Mutating a nanobody against the flagellar chaperone FliT

The surface this nanobody covers is mostly helical, a mix of leucines, glutamines and glutamates with the target's N-terminal loop along one edge. The target is FliT from Shewanella, the flagella biosynthesis chaperone for FliD.

Target sequence: MHHSQINTQNVVSTLDSLNEQMNEIIRQVTTLSIDNENIDFLVLKLQEFVGQRQLLLEALVADEQFVDRDYLQLQFSLTQACTEKANVFLLDRQALLHAGSNSQRHINVYKSIDANR

Starting nanobody: EVQLVESGGGLVQAGGSLRLSCAASGRTLSSFAIGWFRQAPGKERTFVARIIIIVDATYYADSVKGRFTISRDNAKNTVYLQMNSLKPEDTAIYYCAAEDYDYFGEPKTYWGQGTQVTVSS

Structure prediction before any mutation:
Amino acid sequence: MHHSQINTQNVVSTLDSLNEQMNEIIRQVTTLSIDNENIDFLVLKLQEFVGQRQLLLEALVADEQFVDRDYLQLQFSLTQACTEKANVFLLDRQALLHAGSNSQRHINVYKSIDANR
Amino acid sequence: EVQLVESGGGLVQAGGSLRLSCAASGRTLSSFAIGWFRQAPGKERTFVARIIIIVDATYYADSVKGRFTISRDNAKNTVYLQMNSLKPEDTAIYYCAAEDYDYFGEPKTYWGQGTQVTVSS
């Protein structure tokens, strides 16, 4: 594995910024009607932010100089909570589109992420 | 999904330079870590360089530190590997990889098809 020193202050500040952006998207999704197509794009953004957070968390775990394990545990928990909220919206969206028929291509864009778990 | 296309490989004399390009389509690179890997004939694919784009964190294998530089151009959705002071030992197929995590936290890697680099004595 590639164990290199990283700028942990930059990584921590970026994680905090991503968390703020994820919270704002969750707020937007919860205020929209479930039939709003913008939900699809907002869920995709949440998924991107989750991926970015996981990359940064792995980098902190690999950095032997970063010792704040409580911070890491908190950050993993925040990512999991966001993933669970996004999954609920995806399932609700899929159920709505299935009931409406002919919306299968919107579901395929998301590749039924939760259905394979 | 993301598709990656490498270019810039070729034949070069020892001590020379090449710049490899990894162009992405389908998604922007800002959501990934992008890596370069290489595979010499009969050997396993090995790590060369990596960049976590959102924080500009760069990593290099010990064998290439000081000679290779990874960089990006977000406007062109492209990552570069500048290879200087090339040695015959650098001869390999060079692969670009985009590293991501899926929605469930499982790692995913997207690979390009590779570009050949040959360094002659």

Every structure and outcome here is computed, and no experiment backs any of them. Residues are numbered sequentially along each chain, without an antibody numbering scheme.

At the start, the binder's CDR1 sits by the target's E48, Q52 and L55. In CDR2, I54 and V55 cover a largely nonpolar patch around the target's V11, T14, L18 and L56. In CDR3, Y101 lies against the target's Q54, L55 and E58. Each mutant is made from the incumbent, the best design so far, and compared with it. All mutations are in the binder.

Y103→D scores far below the starting design. The CDR3 tyrosine rests on the target's Q47 and T83, whereas with aspartate the model cannot place the nanobody with confidence. A short, charged side chain probably covers little of this surface and is costly to shield from water. The tyrosine stays.

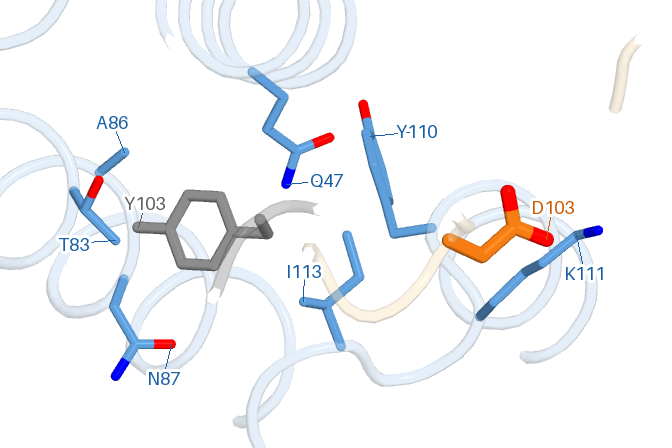
Y103→D, overlaid on the earlier pose near the target's Q47, T83 and N87, with the old side chain gray, the new one orange and target residues blue. Dashes in these pictures mark polar contacts in a single prediction; the text follows the consensus of the predictions, so the two can differ.

With Y103→L, the modelled interface improves. Leucine keeps the contact with the target's Q47, adds one with V50 and hydrogen-bonds to T83 through backbone. Elsewhere, the binder's D62 gains a hydrogen bond to the target's H2. A branched hydrocarbon seems to fit beside the valine better than the ring does, and this mutant becomes the incumbent.

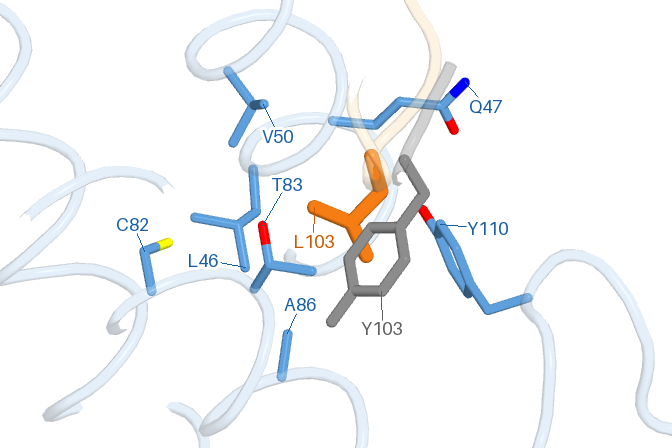
Y103→L among the target's L46, Q47, V50 and T83.

The predicted effect of D102→G is negative. This CDR3 aspartate only grazes the target's Q47 and V50, and glycine keeps just the brush with V50. The binder's Y59 also loses the target's I6. Glycine may loosen the loop next to L103, and it is not kept.

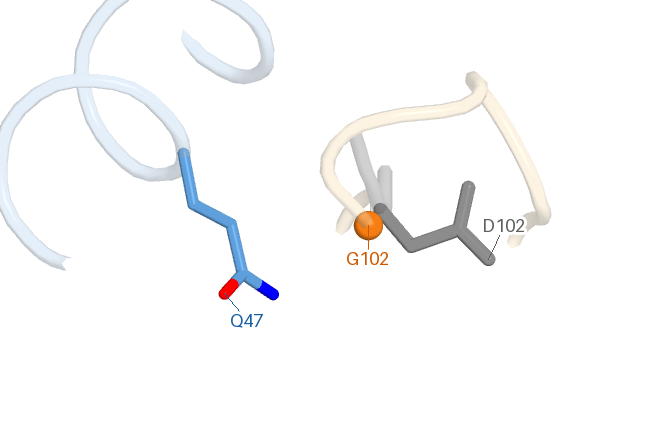
D102→G beside the target's Q47.

The mutant combining S31→D, F32→Y and K108→Y is far less likely to bind, by the model. No reliable pose emerges. Beforehand, the two CDR1 residues touch the target lightly, S31 at E48, Q52 and L55 and F32 at L55, while K108 in CDR3 has no lasting contact. An aspartate near the target's E48 could be repelled, though the three mutations cannot be separated. All are dropped.

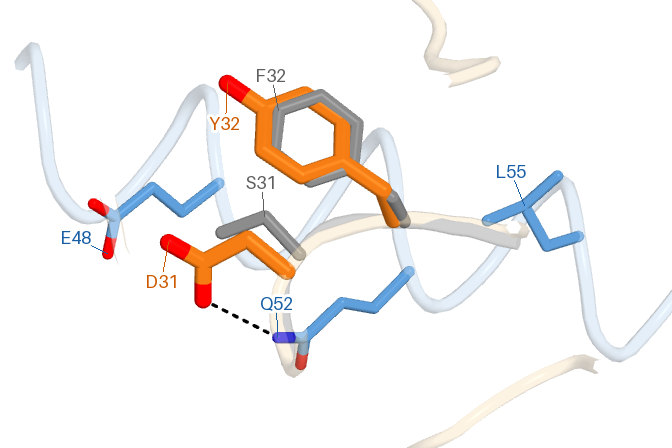
S31→D and F32→Y by the target's E48, Q52 and L55.

E99→D, D100→T and G105→L, all in CDR3, together score above the incumbent. Positions 99 and 100 still just skim the target's L55 and G51, respectively. The visible gain is at 105, where glycine has no stable partner and leucine reaches the target's T79. Added nonpolar contact may help, as may one less negative charge near an acidic helix. All three carry forward.

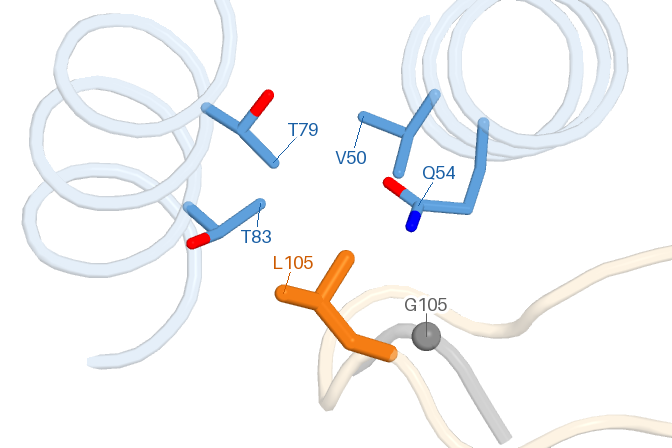
G105→L near the target's V50, Q54, T79 and T83.

Under I54→E, L103→D and L105→Y, the modelled interface deteriorates sharply. The model finds no convincing placement, so the isoleucine's contacts with the target's T14, L18, Q52 and L56 have no counterpart, nor do those of L103 with L46, Q47 and V50 or L105 with T79. Two carboxylates on largely nonpolar patches are the likely trouble, and aspartate at 103 has already fared badly alone. The incumbent stands.

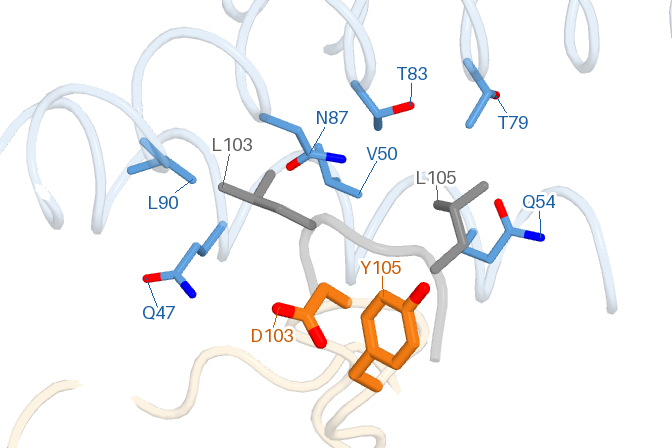
L103→D and L105→Y, overlaid on the earlier pose near the target's Q47, V50, T79 and T83.

S31→D, F32→M and T100→E make a mutant that is far inferior by the score. The original serine lies against the target's E48, with F32 and T100 glancing off L55 and G51, but the mutant has no dependable pose. This is the second such result with aspartate at 31, which strengthens the suspicion of charge repulsion without isolating it. None is retained.

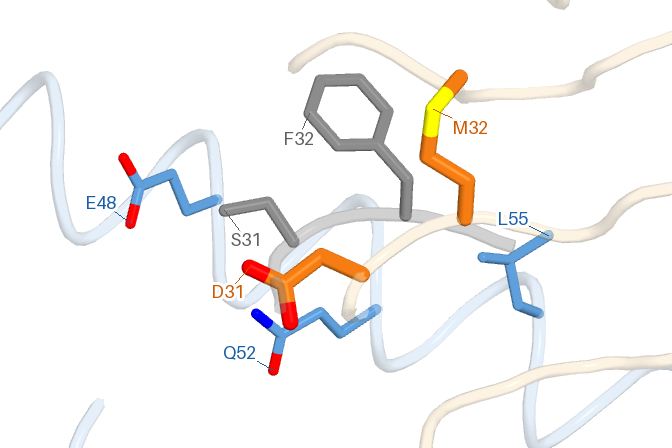
S31→D and F32→M facing the target's E48, Q52 and L55.

For L29→I, F32→Y and P107→K, the predicted effect is positive. In CDR1, position 29 stays clear of the target and position 32 still only brushes its L55. In CDR3, lysine replaces a proline that has no regular contact and forms a salt bridge with the target's E58. That charge pair is the most plausible cause, though it is not tested alone. The trio joins the incumbent.

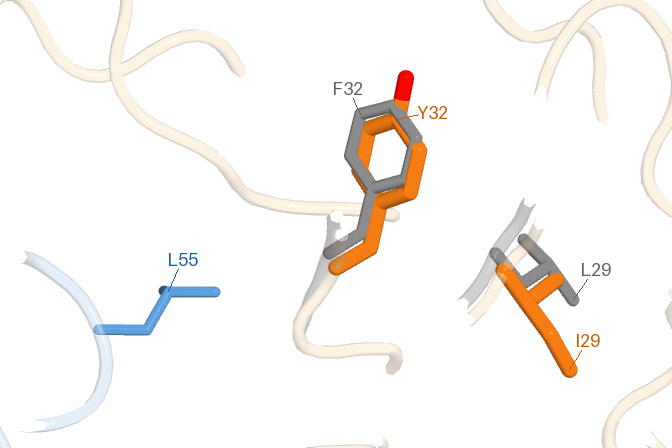
F32→Y and L29→I, with the target's L55.

Y32→P with F104→Y scores below the incumbent. Position 32 keeps its faint contact with the target's L55, and either ring at 104 rests on N87. Nearby, the binder's S30 and Y101 gain hydrogen bonds, but its L103 loses the target's V50 and its Y59 loses S4. Proline may reshape CDR1 and shift the fit, so that the new bonds do not repay the lost packing. Both mutations are discarded.

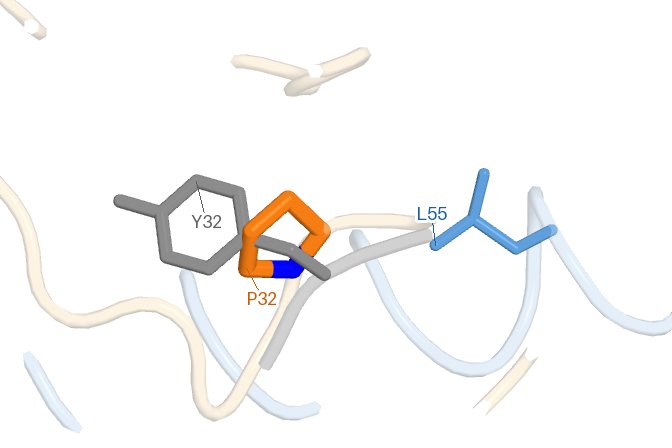
Y32→P next to the target's L55.

T100→S and D102→E leave the nanobody much less likely to bind, by the model. The light contacts of these positions with the target's G51 and V50 disappear. So do those of the binder's S31, Y59 and L103 with the target's E48, S4 and L46, respectively. Such widespread losses suggest that these two residues help hold CDR3 in shape. The incumbent keeps T100 and D102.

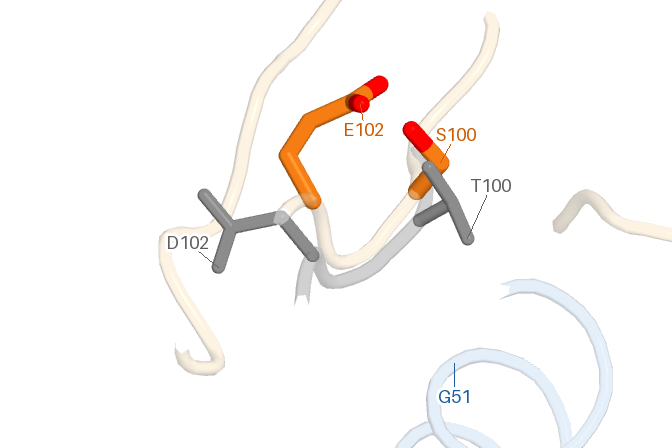
T100→S and D102→E near the target's G51.

T28→S scores about level with the incumbent. Neither side chain at this CDR1 position makes lasting contact with the target, so removing a methyl group probably matters little. Threonine remains.

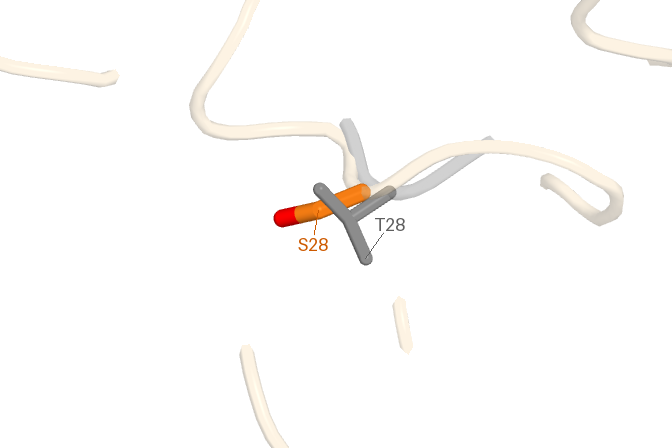
T28→S, with no target residue close enough to draw.

The pair D99→E and F104→L is superior by the score. Position 99, back to its original glutamate, still skims the target's L55, and leucine at 104 touches N87 more lightly than phenylalanine does. The contacts do not explain the gain. This mutant is the new incumbent.

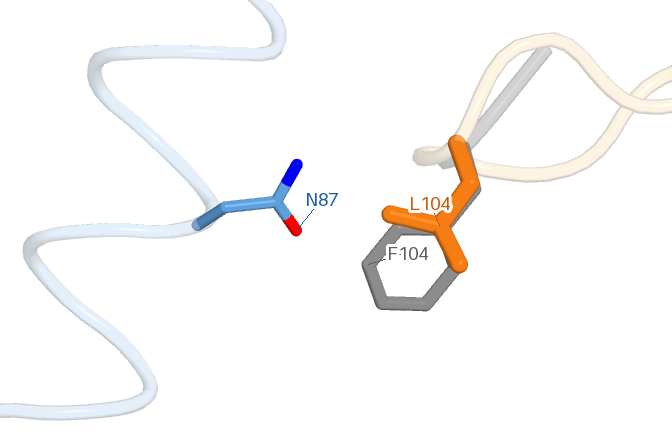
F104→L beside the target's N87.

With T100→S, L103→A and L105→M, the predicted effect is strongly negative. L103 contacts the target's L46, Q47 and V50 and has a backbone hydrogen bond to N87, while alanine retains only Q47. Serine again loses the target's G51. Methionine adds V50 to the leucine's contacts with the target's Q54 and T83, but this apparently cannot make up for the smaller side chains at 100 and 103. The set is dropped.

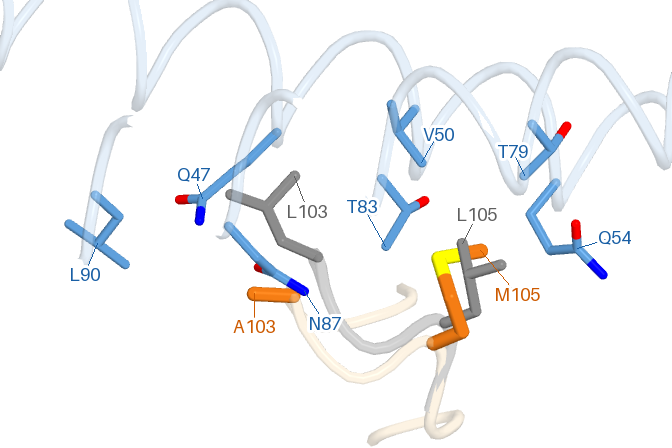
L103→A and L105→M among the target's Q47, V50, Q54 and T83.

S30→D, A33→V and Y101→L score far below the incumbent. The model cannot settle on a pose. In the incumbent, S30 has a backbone hydrogen bond to the target's Q52, A33 sits against L55, and Y101 covers Q54 and L55 while hydrogen-bonding to E58. Leucine lacks the tyrosine's hydroxyl, valine may crowd the target's L55, and aspartate adds charge near its E48. Any of these could be responsible, and none is kept.

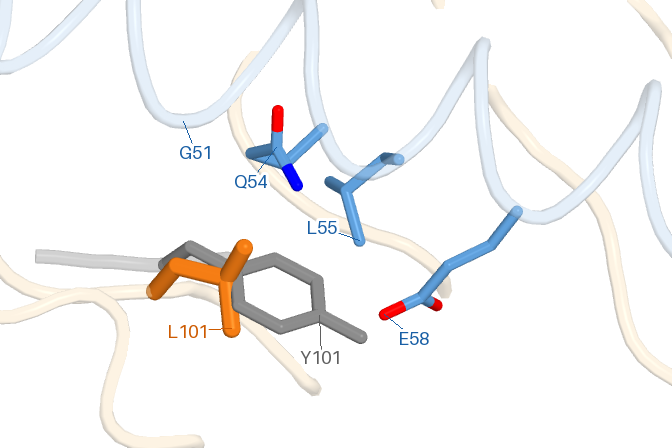
Y101→L by the target's G51, Q54, L55 and E58.

The modelled interface deteriorates with S31→Q, A57→N and Y59→N. Glutamine keeps the serine's contact with the target's E48 but gives up Q52. In CDR2, N57 sits more firmly on the target's I6, while N59 no longer reaches S4, and the framework's F47 loses the target's H2. A looser hold on the N-terminal loop may contribute. The incumbent is unchanged.

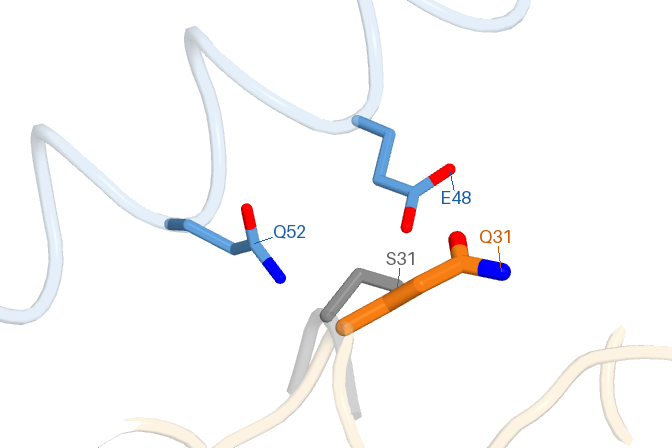
S31→Q near the target's E48 and Q52.

T58→L, E99→M and L104→Q have a roughly neutral predicted effect. In CDR2, position 58 trades a backbone-to-backbone hydrogen bond with the target's Q5 for a backbone bond to H3. Methionine grazes the target's L55 as glutamate does, and Q104 gains a hydrogen bond to N87. These positions seem tolerant, unless their effects cancel. The mutations are not adopted.

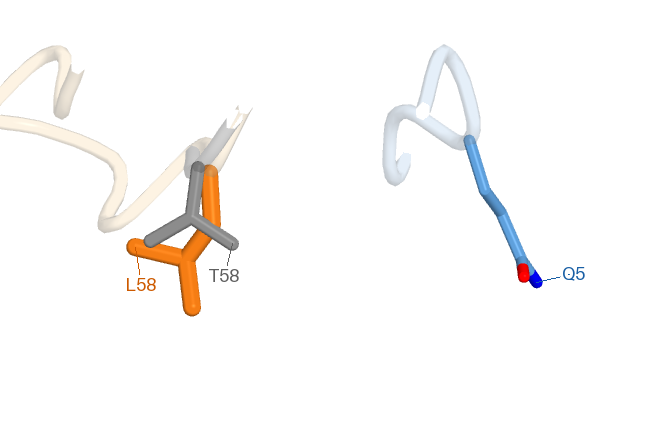
T58→L next to the target's Q5.

A mutant carrying L103→T, L104→F and L105→F is markedly inferior by the score. Threonine holds the target's Q47 and V50 but loses L46 and the backbone bond to N87. F104 has no lasting contact, while F105 adds the target's T79 to Q54 and T83. The binder's F47 and Y59 also let go of the N-terminal loop. A shorter, more polar residue at 103 is again a suspect, and the three leucines stay.

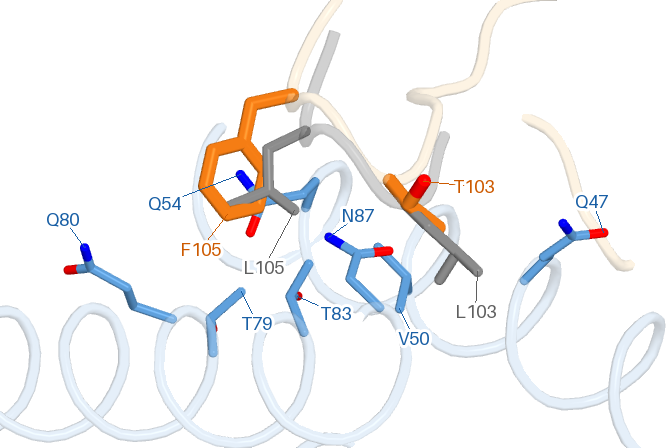
L103→T and L105→F among the target's Q47, V50, Q54, T79 and T83.

S30→R, E99→R and K107→P make the design far less likely to bind, by the model. Arginine at 30 preserves the backbone bond to the target's Q52. Proline gives up the salt bridge to the target's E58, but R99 forms one instead, and the binder's S31 slips off E48. These contacts hardly account for so large a drop, though they suggest that a bridge to E58 is not sufficient. All three are set aside.

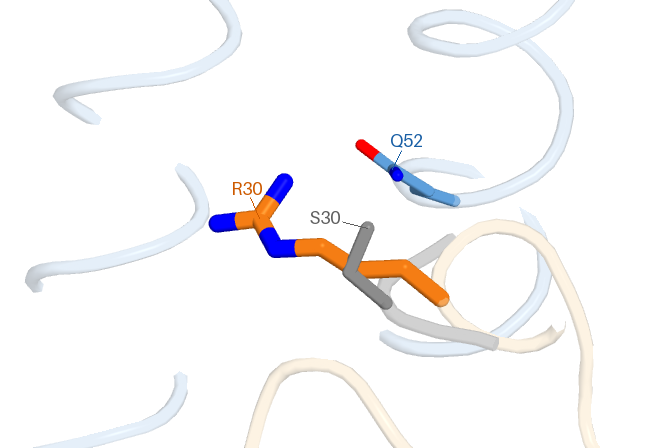
S30→R beside the target's Q52.

S31→A, I54→M and L105→P score far below the incumbent. Alanine loses the target's E48 and only skims Q52 and L55. Methionine keeps the target's T14, L18 and Q52 but misses L56, and proline keeps Q54 but misses T83. The binder's R27 gains a salt bridge to the target's E48, while L103 swaps the target's L46 for A86. Thinner packing in all three CDRs probably outweighs the new charge pair, and the incumbent holds.

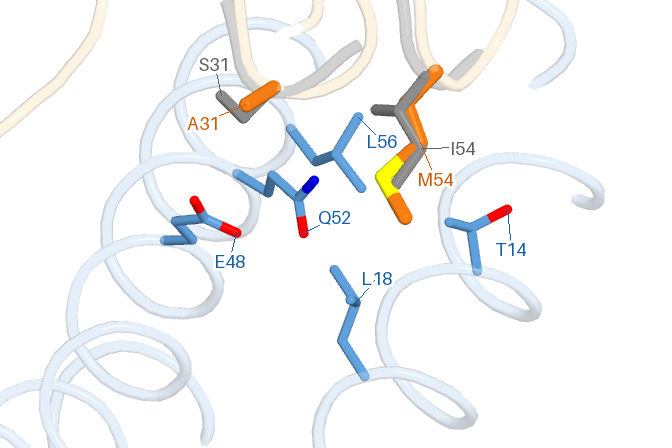
I54→M and S31→A near the target's T14, L18, E48, Q52 and L56.

The best design overall is the incumbent reached with D99→E and F104→L. It scores far above the start and has a confidently predicted interface. Its net mutations are L29→I, F32→Y, D100→T, Y103→L, F104→L, G105→L and P107→K.

Final nanobody: EVQLVESGGGLVQAGGSLRLSCAASGRTISSYAIGWFRQAPGKERTFVARIIIIVDATYYADSVKGRFTISRDNAKNTVYLQMNSLKPEDTAIYYCAAETYDLLLEKKTYWGQGTQVTVSS

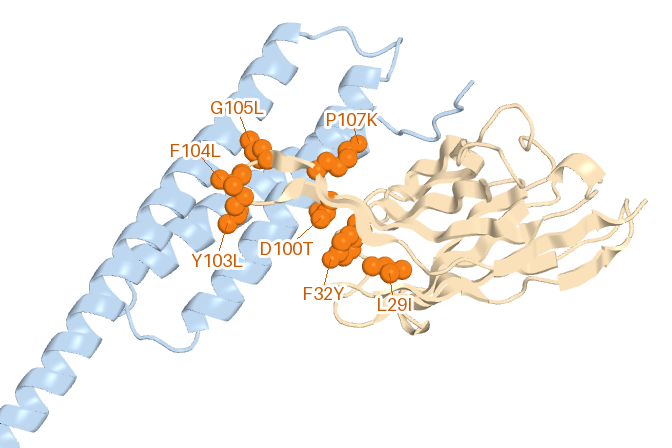
The whole final complex, with the target pale blue, the binder pale orange and the side chains that differ from the start as orange spheres.

The predictions favor a binder that lays nonpolar side chains along FliT's helices and adds polar partners at the edges. The clearest case, supported by single mutations, is leucine at binder position 103, against the target's L46, Q47 and V50. The other preferences are inferred mostly from contacts and combined mutations. They include leucine at 105 on the target's Q54 and T83, and the branched I54 and V55 over the target's V11, T14, L18 and L56. The binder's Y101 and small A33 flank the target's L55, while its R50, Y101 and K107 meet the target's E58 with charge or a hydroxyl. Serines at 30 and 31 suit the target's E48 and Q52, and the binder's F47 and Y59 give the N-terminal loop aromatic surfaces to rest on.

The model disfavors aspartate at binder position 103 and glycine at 102. Combined mutants also argue against small residues at 103, acids at 30, 31 or 54, and serine at 100. Positions 28, 58, 99 and 104 appear to offer more freedom. Throughout, an extra hydrogen bond or salt bridge is not expected to compensate for lost packing on the helices.